The target was a Ca2+/Na+ antiporter from Chryseobacterium, possibly a single domain of it.

Target sequence: MIEEIFTCTAVNSPENVSRIYKYEFRRIWKNNLDKNKKNLVWGIIFLALGSFLLFYRQPFGYFFVGSGLMYLVMFFNYITYYGKAKRKAETVLKKEAEKLQHHSKPLFWELTPTHFRFSDHRLDLKVAWKEITYCLSDNLYLYITIESLMHVVISKENTDEEHFDKTMAYLKHYARFQQI

Starting minibinder sequence: GVMSKSEVKEVIRILEEGLAGDRAAQRKAFAEVLERVEKSDVSPKSNRPELSYLNNLADLKKAIEKAGKDPPDEGVDEAYRKADDLRLFVRQLD

The predicted pose of the binder on its target:
Amino acid sequence: MIEEIFTCTAVNSPENVSRIYKYEFRRIWKNNLDKNKKNLVWGIIFLALGSFLLFYRQPFGYFFVGSGLMYLVMFFNYITYYGKAKRKAETVLKKEAEKLQHHSKPLFWELTPTHFRFSDHRLDLKVAWKEITYCLSDNLYLYITIESLMHVVISKENTDEEHFDKTMAYLKHYARFQQI
Amino acid sequence: GVMSKSEVKEVIRILEEGLAGDRAAQRKAFAEVLERVEKSDVSPKSNRPELSYLNNLADLKKAIEKAGKDPPDEGVDEAYRKADDLRLFVRQLD
Repeated sequence: MIEEIFTCTAVNSPENVSRIYKYEFRRIWKNNLDKNKKNLVWGIIFLALGSFLLFYRQPFGYFFVGSGLMYLVMFFNYITYYGKAKRKAETVLKKEAEKLQHHSKPLFWELTPTHFRFSDHRLDLKVAWKEITYCLSDNLYLYITIESLMHVVISKENTDEEHFDKTMAYLKHYARFQQI
Repeated sequence: GVMSKSEVKEVIRILEEGLAGDRAAQRKAFAEVLERVEKSDVSPKSNRPELSYLNNLADLKKAIEKAGKDPPDEGVDEAYRKADDLRLFVRQLD
């Protein structure tokens, strides 16, 4: 099995490219967005406490109101920054989708005992297994990283299950592979 | 001080080189990265959203600290998961 030449093709559509890109964007921002929710929670708590203290004429209430407002400013400042990053990412994605519509080409990869080859609408590369730095897999995607920090993404959703499993077997045998 | 994006890219490069090697190379890469990160301030900078990558760097530091003492495969794998998240985040900022 892994001693043979194995080739596979998969659908390369703007919809699939969009799904991959949005997944990666959401994955990398998740931790920061979760931490920013704490600013909102603390902002509300401090405003409520400060308002309560001021209602009962305790001057320390001004400190808590001020702190609460600062937390809210930080929360919305981060949301604005996230929004800018999201719009920039969507602009890049739109350009990639337009390229694919004009130069439609299926995804192709070839696995042999000597090399890995990958081809899509932007590139066609063939590399010896030693040029692959590492491979990572999650529940949805397979990431193959090549020396110059270029990576190739293969979608489990877009690939026949048997062909995806065979691709995984070659990568586990010939390259450094980690499950994430 | 706070680690710059260029310094974080160097940290990522070190980890990628270690991943290409055996477990000993990975451990050496973890030690080198931890030394660099131990000297830096990774505390949250909520008023500086352009420094949001520090949150990912802090998570990486914690994962490496766990892996470095008695590194089962799961601990090493988690550290590299955090490194990949950091890599992708910093790349998005370019």

All structures and binding outcomes described here were computed, not measured.

## Trial 1: Positions 49 and 89

Pro49Glu + Phe89Val made a far poorer predicted binder than the starting design, which remained the baseline. The binder's Pro49, in a loop, had rested against target Asn77, Tyr78 and Tyr81, while its Phe89, in helix 4, had covered target Ile28, Trp29 and Asn32. The variant could not be placed reliably. Adding charge at one largely nonpolar contact and removing bulk from another could each have been responsible.

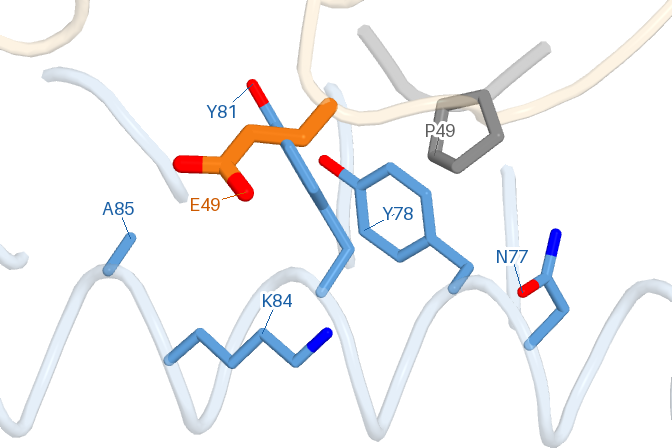
Pro49Glu near target Asn77, Tyr78 and Tyr81, with the variant laid onto the earlier pose, the old side chain in gray, the new one in orange and target residues in blue. In every panel, a dashed line is a polar contact in that particular model; the discussion ignores those that don't recur across predictions.

## Trial 2: Position 87

Arg87Gln was predicted to impair binding and was dropped. From binder helix 4, the arginine had hydrogen-bonded to target Tyr134 and His151. Glutamine can also form hydrogen bonds, but it is shorter and uncharged, so reach or charge may have mattered. Its own contacts were unknown because the pose was uncertain.

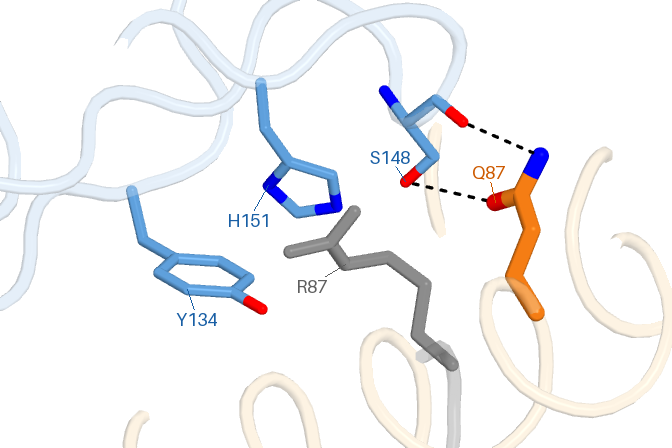
Arg87Gln beside target Tyr134, Ser148 and His151.

## Trial 3: Positions 20 and 77

With Ala20Lys + Asp77Ala, the modelled interface improved, and both substitutions entered the baseline. In binder helix 1, Ala20 had only grazed target Arg176, whereas the longer, positive lysine formed a salt bridge with target Glu147. In helix 4, Ala77 settled against target Gln178, which the aspartate had scarcely reached. Binder Leu88 and Gln92 also gained packing on target His151 and Trp29, respectively. The new charge pair was a plausible contributor, but neither substitution was tested alone.

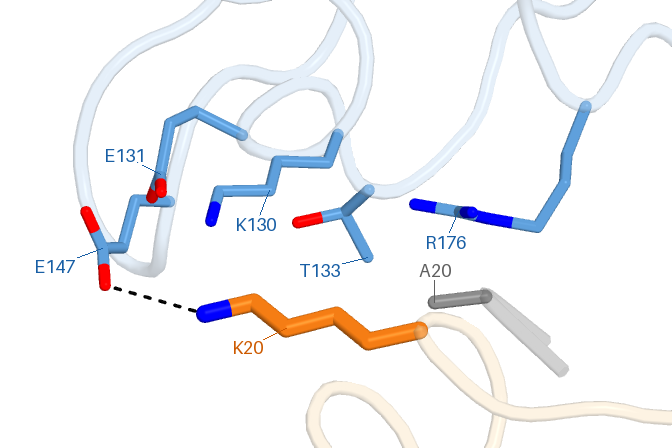
Ala20Lys with target Thr133, Glu147 and Arg176.

## Trial 4: Positions 49 and 56

Pro49Lys + Asn56Tyr underperformed badly in silico and was discarded. The loop lysine kept contact with target Tyr81 and added a backbone hydrogen bond to it, but lost the proline's contact with Tyr78. In helix 3, Tyr56 traded a hydrogen bond to target Asn32 for one to the backbone of target Ile28, and spread over Ile28, Asn31 and Asn32. Binder Phe89 meanwhile lost its packing on Ile28 and Asn32, suggesting that the bulky tyrosine competed for the same surface.

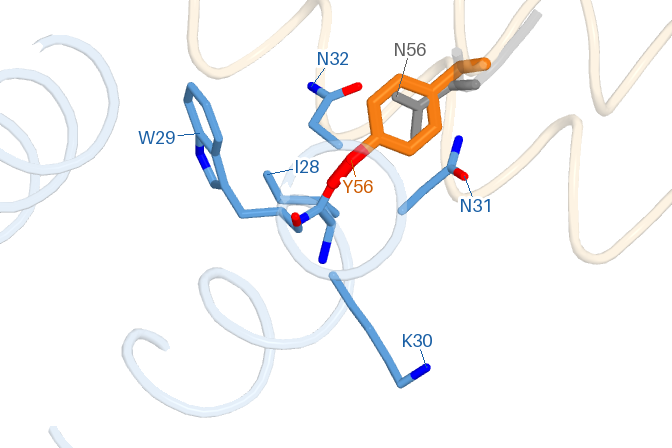
Asn56Tyr alongside target Ile28, Asn31 and Asn32.

## Trial 5: Positions 50 and 93

The modelled interface deteriorated sharply with Glu50Pro + Leu93Val, so the baseline stood. Both original residues had faced target Tyr81: Glu50 brushed it from the loop, and Leu93 packed against it from helix 4. No dependable pose emerged for the variant. Proline may have distorted the loop, or valine, shorter and less suited to a helix, may have fallen short of the ring.

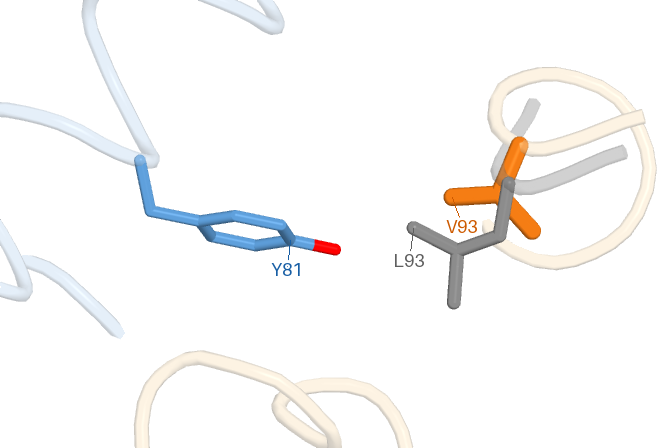
Leu93Val next to target Tyr81.

## Trial 6: Position 52

Ser52His alone was far inferior by the score and was not kept. The small serine in binder helix 3 had sat against target Tyr78. With histidine, the prediction did not settle on a trustworthy arrangement. One reasonable inference was that this spot had too little room for an imidazole ring.

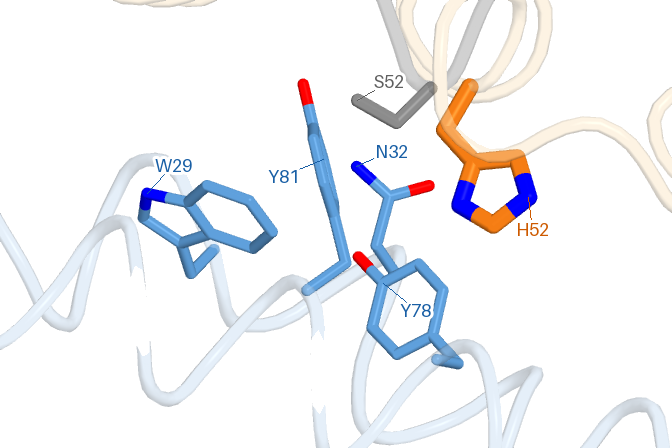
Ser52His among target Trp29, Asn32, Tyr78 and Tyr81.

## Trial 7: Positions 77 and 89

Ala77Ser + Phe89Val, both in helix 4, gave a poorer predicted binder and was set aside. Ser77 exchanged packing on target Gln178 for a hydrogen bond to the backbone of Gln179. Val89 still met target Ile28 but no longer reached Trp29 or Asn32. Elsewhere, binder Leu19 and Tyr80 lost contact with target Thr133 and Tyr134, respectively, while binder Asp84 gained target Leu136. Losing the broad phenyl ring probably hurt, although its effect could not be separated from the serine's.

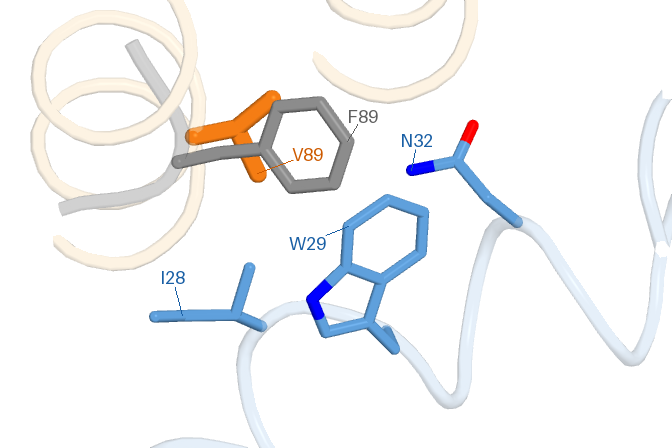
Phe89Val facing target Ile28, Trp29 and Asn32.

## Trial 8: Position 19

Leu19Trp underperformed the baseline in silico, and leucine stayed. In helix 1, tryptophan preserved the packing on target Thr133 and the backbone hydrogen bond to Arg176, and added packing on Arg176. Binder Arg87 also gained a hydrogen bond to target Tyr134. However, binder Ser52 and Leu88 came away from target Tyr78 and His151, respectively. The larger ring may have shifted the binder, gaining local contact at the expense of distant packing.

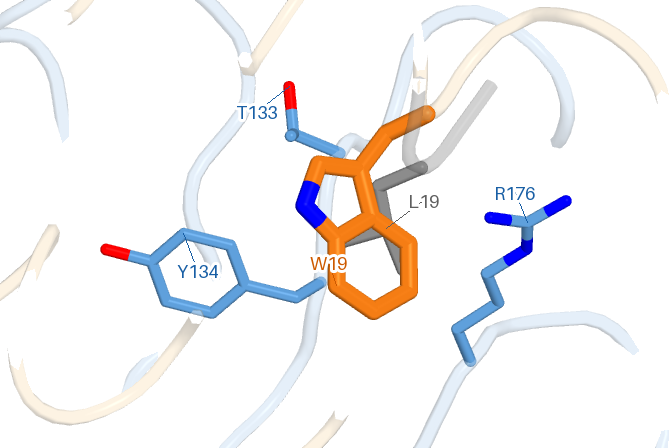
Leu19Trp with target Thr133, Tyr134 and Arg176.

## Trial 9: Positions 77 and 88

Ala77Glu + Leu88Gln was predicted to impair binding severely and was rejected. Along binder helix 4, Ala77 had lain against target Gln178, and Leu88 against target Ile28 and His151. The variant's placement was too uncertain to interpret. Both substitutions put polar groups where nonpolar side chains had packed, which may have made those surfaces costlier to bury.

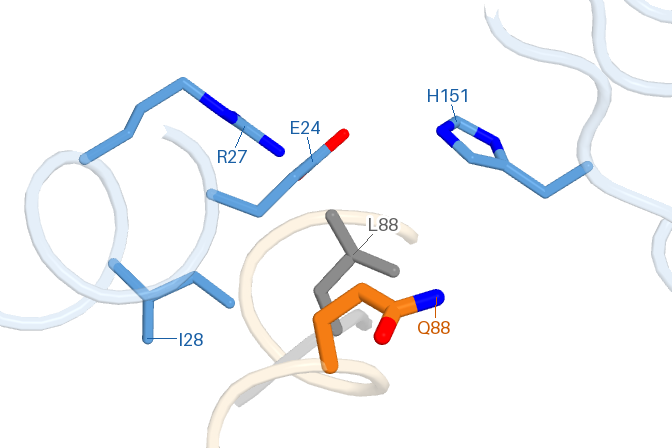
Leu88Gln amid target Glu24, Arg27, Ile28 and His151.

## Trial 10: Position 94

Asp94Val produced a much poorer predicted binder, leaving the baseline unchanged. The binder's C-terminal aspartate had made only glancing contact with target Lys88, and valine found no consistent partner. Binder Ser52 also lost its packing on target Tyr78, as did binder Gln92 on target Trp29. A loose attraction to the lysine may have helped, but the contacts did not fully explain so large a decline.

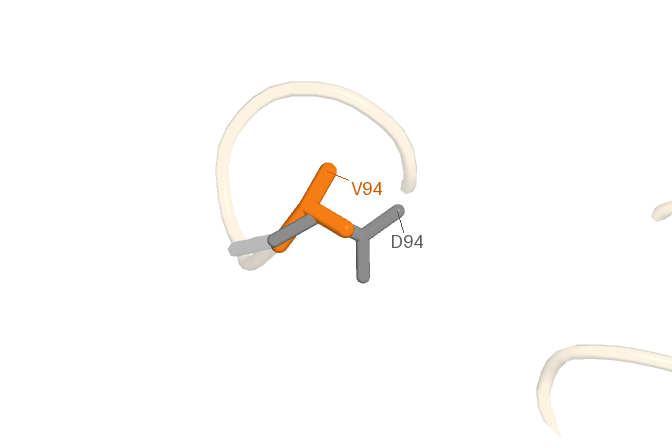
Asp94Val, with no target residue near enough to be drawn.

## Trial 11: Positions 49 and 87

Pro49Leu + Arg87Leu was markedly inferior by the score, and neither substitution was retained. The loop proline had packed against target Tyr78 and Tyr81, and the helix 4 arginine had hydrogen-bonded to target His151. No reliable complex was predicted. Leucine offers neither proline's backbone restraint nor arginine's polar tip, so either loss could have mattered.

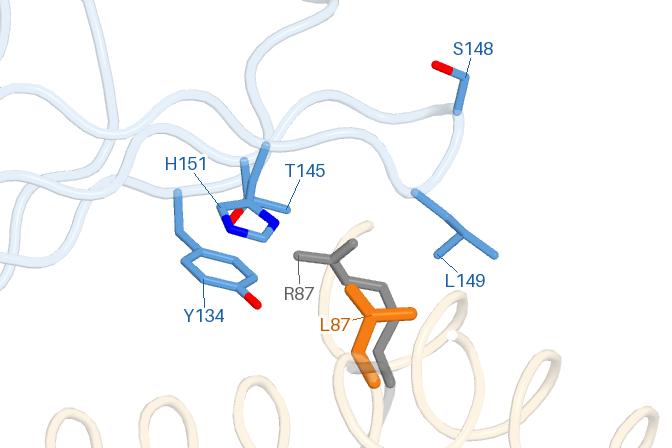
Arg87Leu near target Tyr134, Leu149 and His151.

## Trial 12: Positions 52 and 76

Ser52Ala + Val76Leu outperformed the baseline in silico and replaced it. In helix 3, Ala52 packed against target Trp29 rather than Tyr78, and its backbone hydrogen-bonded to target Asn32. Position 76, in helix 4, had no persistent target contact before or after. Binder Asn56 gained a hydrogen bond to the backbone of target Ile28, and binder Gln26 and Tyr80 reached target Arg176 and Leu136, respectively, although binder Phe89 left Asn32. Together with the histidine result, this suggested that a small side chain at 52 allowed a closer fit, though Leu76 may have helped indirectly.

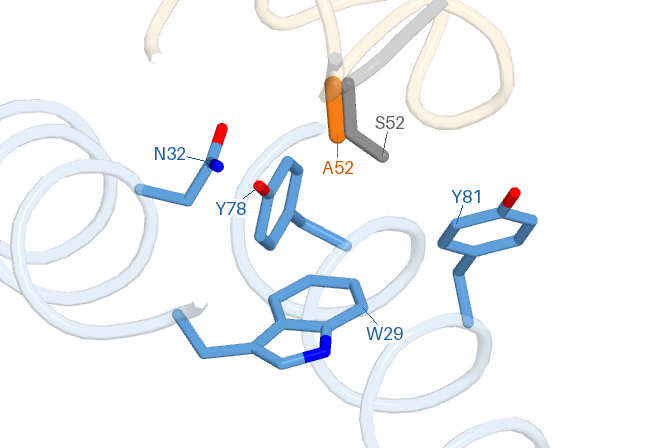
Ser52Ala with target Trp29, Asn32, Tyr78 and Tyr81.

## Trial 13: Position 73

Under Asp73Ser, the modelled interface deteriorated greatly, so aspartate remained. The backbone hydrogen bond from this helix 4 position to target Gln178 dwindled to a faint touch. Binder Lys20, Gln26 and Gln92 lost packing on target Glu147, Arg176 and Trp29, respectively, while binder Glu16 picked up target Thr133 and Ser148. Because serine has the same backbone atoms, the effect was probably indirect, perhaps a change in how the helix sat.

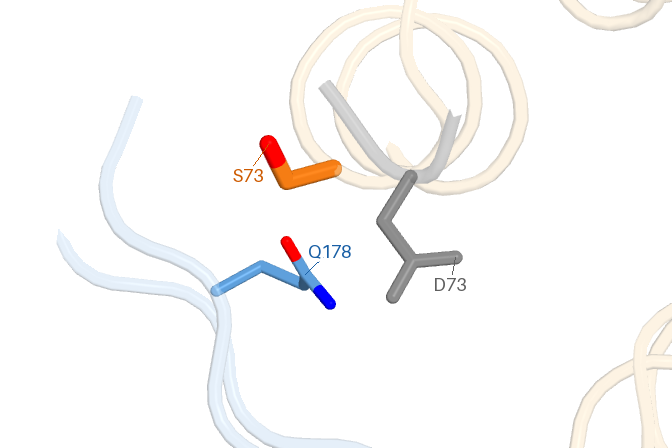
Asp73Ser beside target Gln178, with the old binder laid onto the new pose.

## Trial 14: Positions 26 and 55

Gln26Arg + Asn55Trp left predicted binding essentially unchanged and was not adopted. In helix 2, Gln26 had packed against target Arg176, and arginine brought a like charge close to it. In helix 3, Trp55 gave up hydrogen bonds to target Asn32 and Lys35, but still packed on both and extended to Tyr78. Binder Gln92 gained a hydrogen bond to target Trp29, while binder Ala52 lost its bond to Asn32. These gains and losses may have cancelled.

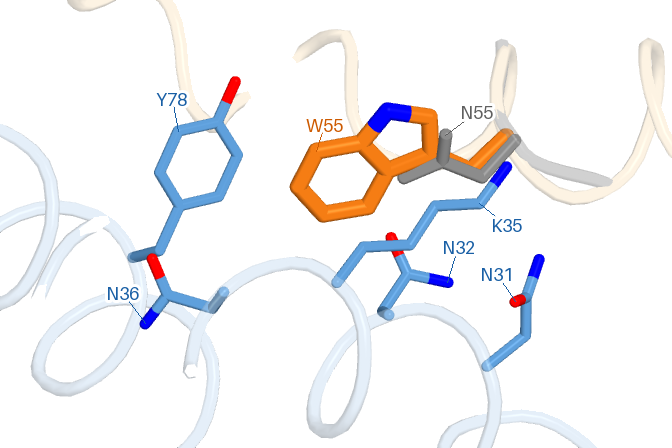
Asn55Trp alongside target Asn32, Lys35 and Tyr78.

## Trial 15: Positions 46 and 49

The loop substitutions Ser46Phe + Pro49Leu were predicted to impair binding and were dropped. Ser46 had contacted target Met74, whereas phenylalanine lay against target Lys35, Asn36 and Tyr78. Leu49 kept only target Tyr81, losing Asn77 and Tyr78. Binder Gln92 gained a hydrogen bond to target Trp29, but binder Gln26 and Asp94 lost their links to target Arg176 and Lys88. The added hydrophobic bulk apparently did not replace the original loop's fit.

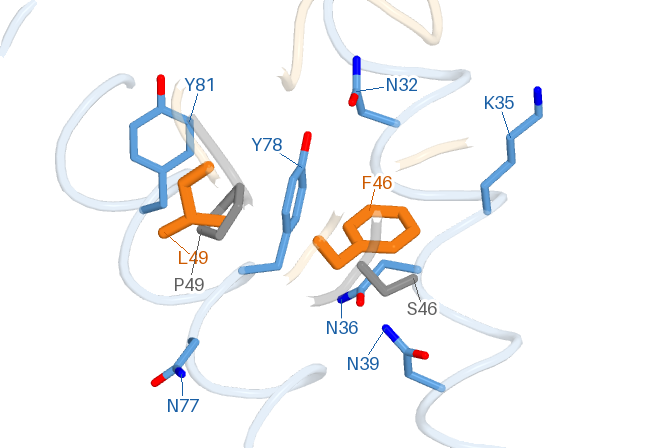
Ser46Phe + Pro49Leu with target Lys35, Asn36, Asn77, Tyr78 and Tyr81.

## Trial 16: Positions 56 and 74

Asn56Gly + Glu74Arg was inferior by the score, and the baseline held. Glycine removed the hydrogen bond to the backbone of target Ile28 and may also have loosened binder helix 3. In helix 4, Glu74 had only skimmed target Gln178, while arginine hydrogen-bonded to the backbone of Gln179. The salt bridge from binder Asp84 to target Arg27 disappeared, as did packing by binder Gln26 and Tyr80 on target Arg176 and Gln178. The new bond seemingly could not offset these losses.

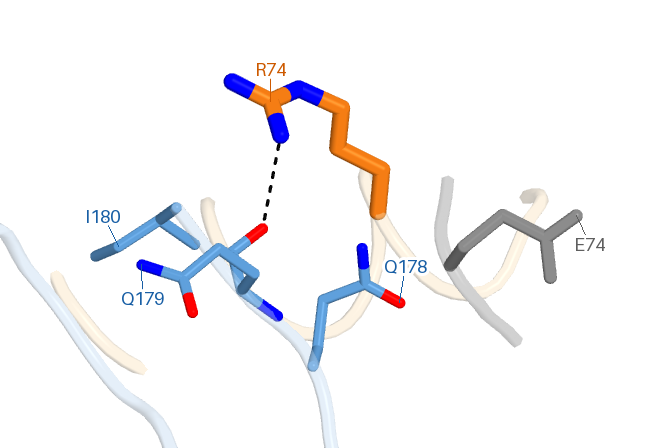
Glu74Arg near target Gln178, Gln179 and Ile180.

## Trial 17: Positions 26 and 87

Gln26Trp + Arg87Leu yielded a poorer predicted binder and was not carried forward. In helix 2, tryptophan lay on target Thr133 and Tyr134 instead of Arg176. In helix 4, leucine forfeited the hydrogen bond to target His151 and merely grazed Leu149. Binder Arg23 moved against target Tyr134 and the like-charged Arg176, binder Leu19 lost its contacts with both, and binder Lys20 stopped packing on target Glu147. Either this rearrangement or the missing hydrogen bond could have explained the result.

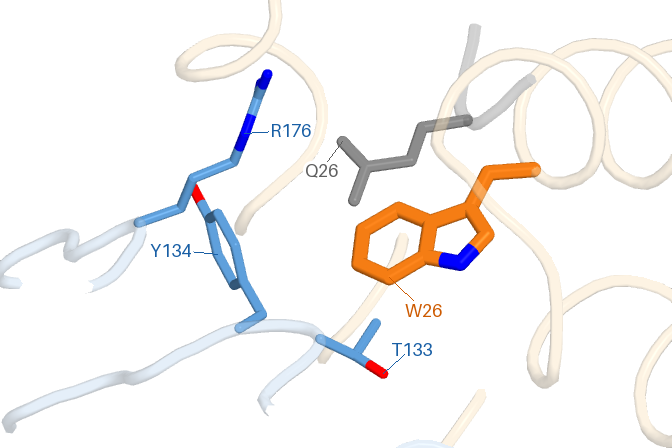
Gln26Trp beside target Thr133, Tyr134 and Arg176.

## Trial 18: Position 16

Glu16Lys was predicted to improve binding and joined the baseline. The helix 1 glutamate had made no lasting target contact, and lysine only brushed target Ser148. Binder Gln26 lost its packing on target Arg176, and binder Asp84 its salt bridge to target Arg27, so the contacts did not explain the gain. A more favorable charge in the neighborhood of target Glu147 was one possibility.

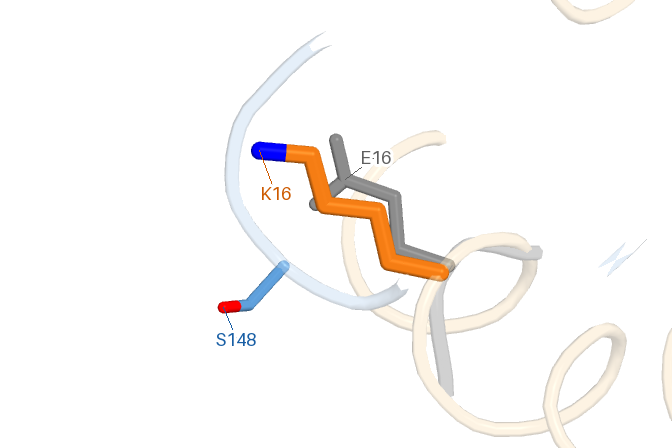
Glu16Lys next to target Ser148.

## The resulting design

The best design came from trial 18 and carried Glu16Lys + Ala20Lys + Ser52Ala + Val76Leu + Asp77Ala. It was a far better predicted binder than the starting design, with a confidently modelled interface.

Final sequence: GVMSKSEVKEVIRILKEGLKGDRAAQRKAFAEVLERVEKSDVSPKSNRPELAYLNNLADLKKAIEKAGKDPPDEGLAEAYRKADDLRLFVRQLD

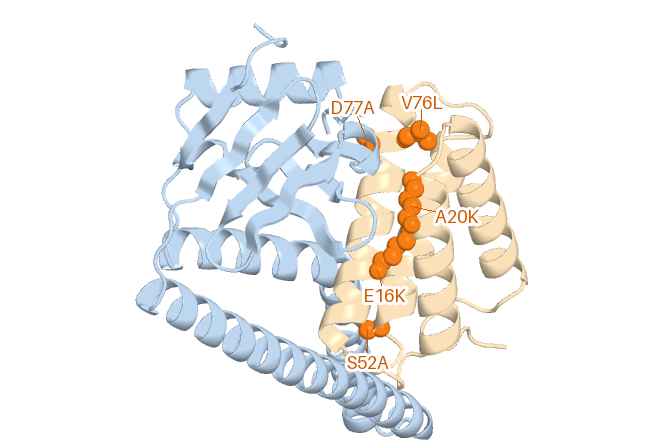
The whole final complex, with the target in pale blue, the binder in pale orange and side chains that differ from the start as orange spheres.

## What the predictions favored

Against the target's helices, the predictions favored keeping the binder's nonpolar packing: Pro49 on target Tyr78 and Tyr81, Leu88 on Ile28, Phe89 on Ile28 and Trp29, and Leu93 on Tyr81. Every variant that altered these positions fared worse, though always with a second substitution present. Binder position 52 suited a small residue such as alanine. Polar side chains complemented this packing, with binder Asn55, Asn56 and Asp59 supplying hydrogen bonds and Asp85 pairing with target Arg27.

Toward the target's strands and loops, the favored binder had lysines at 16 and 20, the latter paired with target Glu147, an arginine at 87 to reach target His151, and an alanine at 77 against target Gln178. Its aspartates at 73 and 94 were worth keeping despite modest contacts, since replacing either alone was very costly.

The predictions argued against histidine at binder position 52, tryptophan at 19, a shorter side chain at 87 and, less directly, replacing Pro49 or shrinking Phe89. New local contacts often came with losses elsewhere, so added bulk alone was no guide to better predicted binding.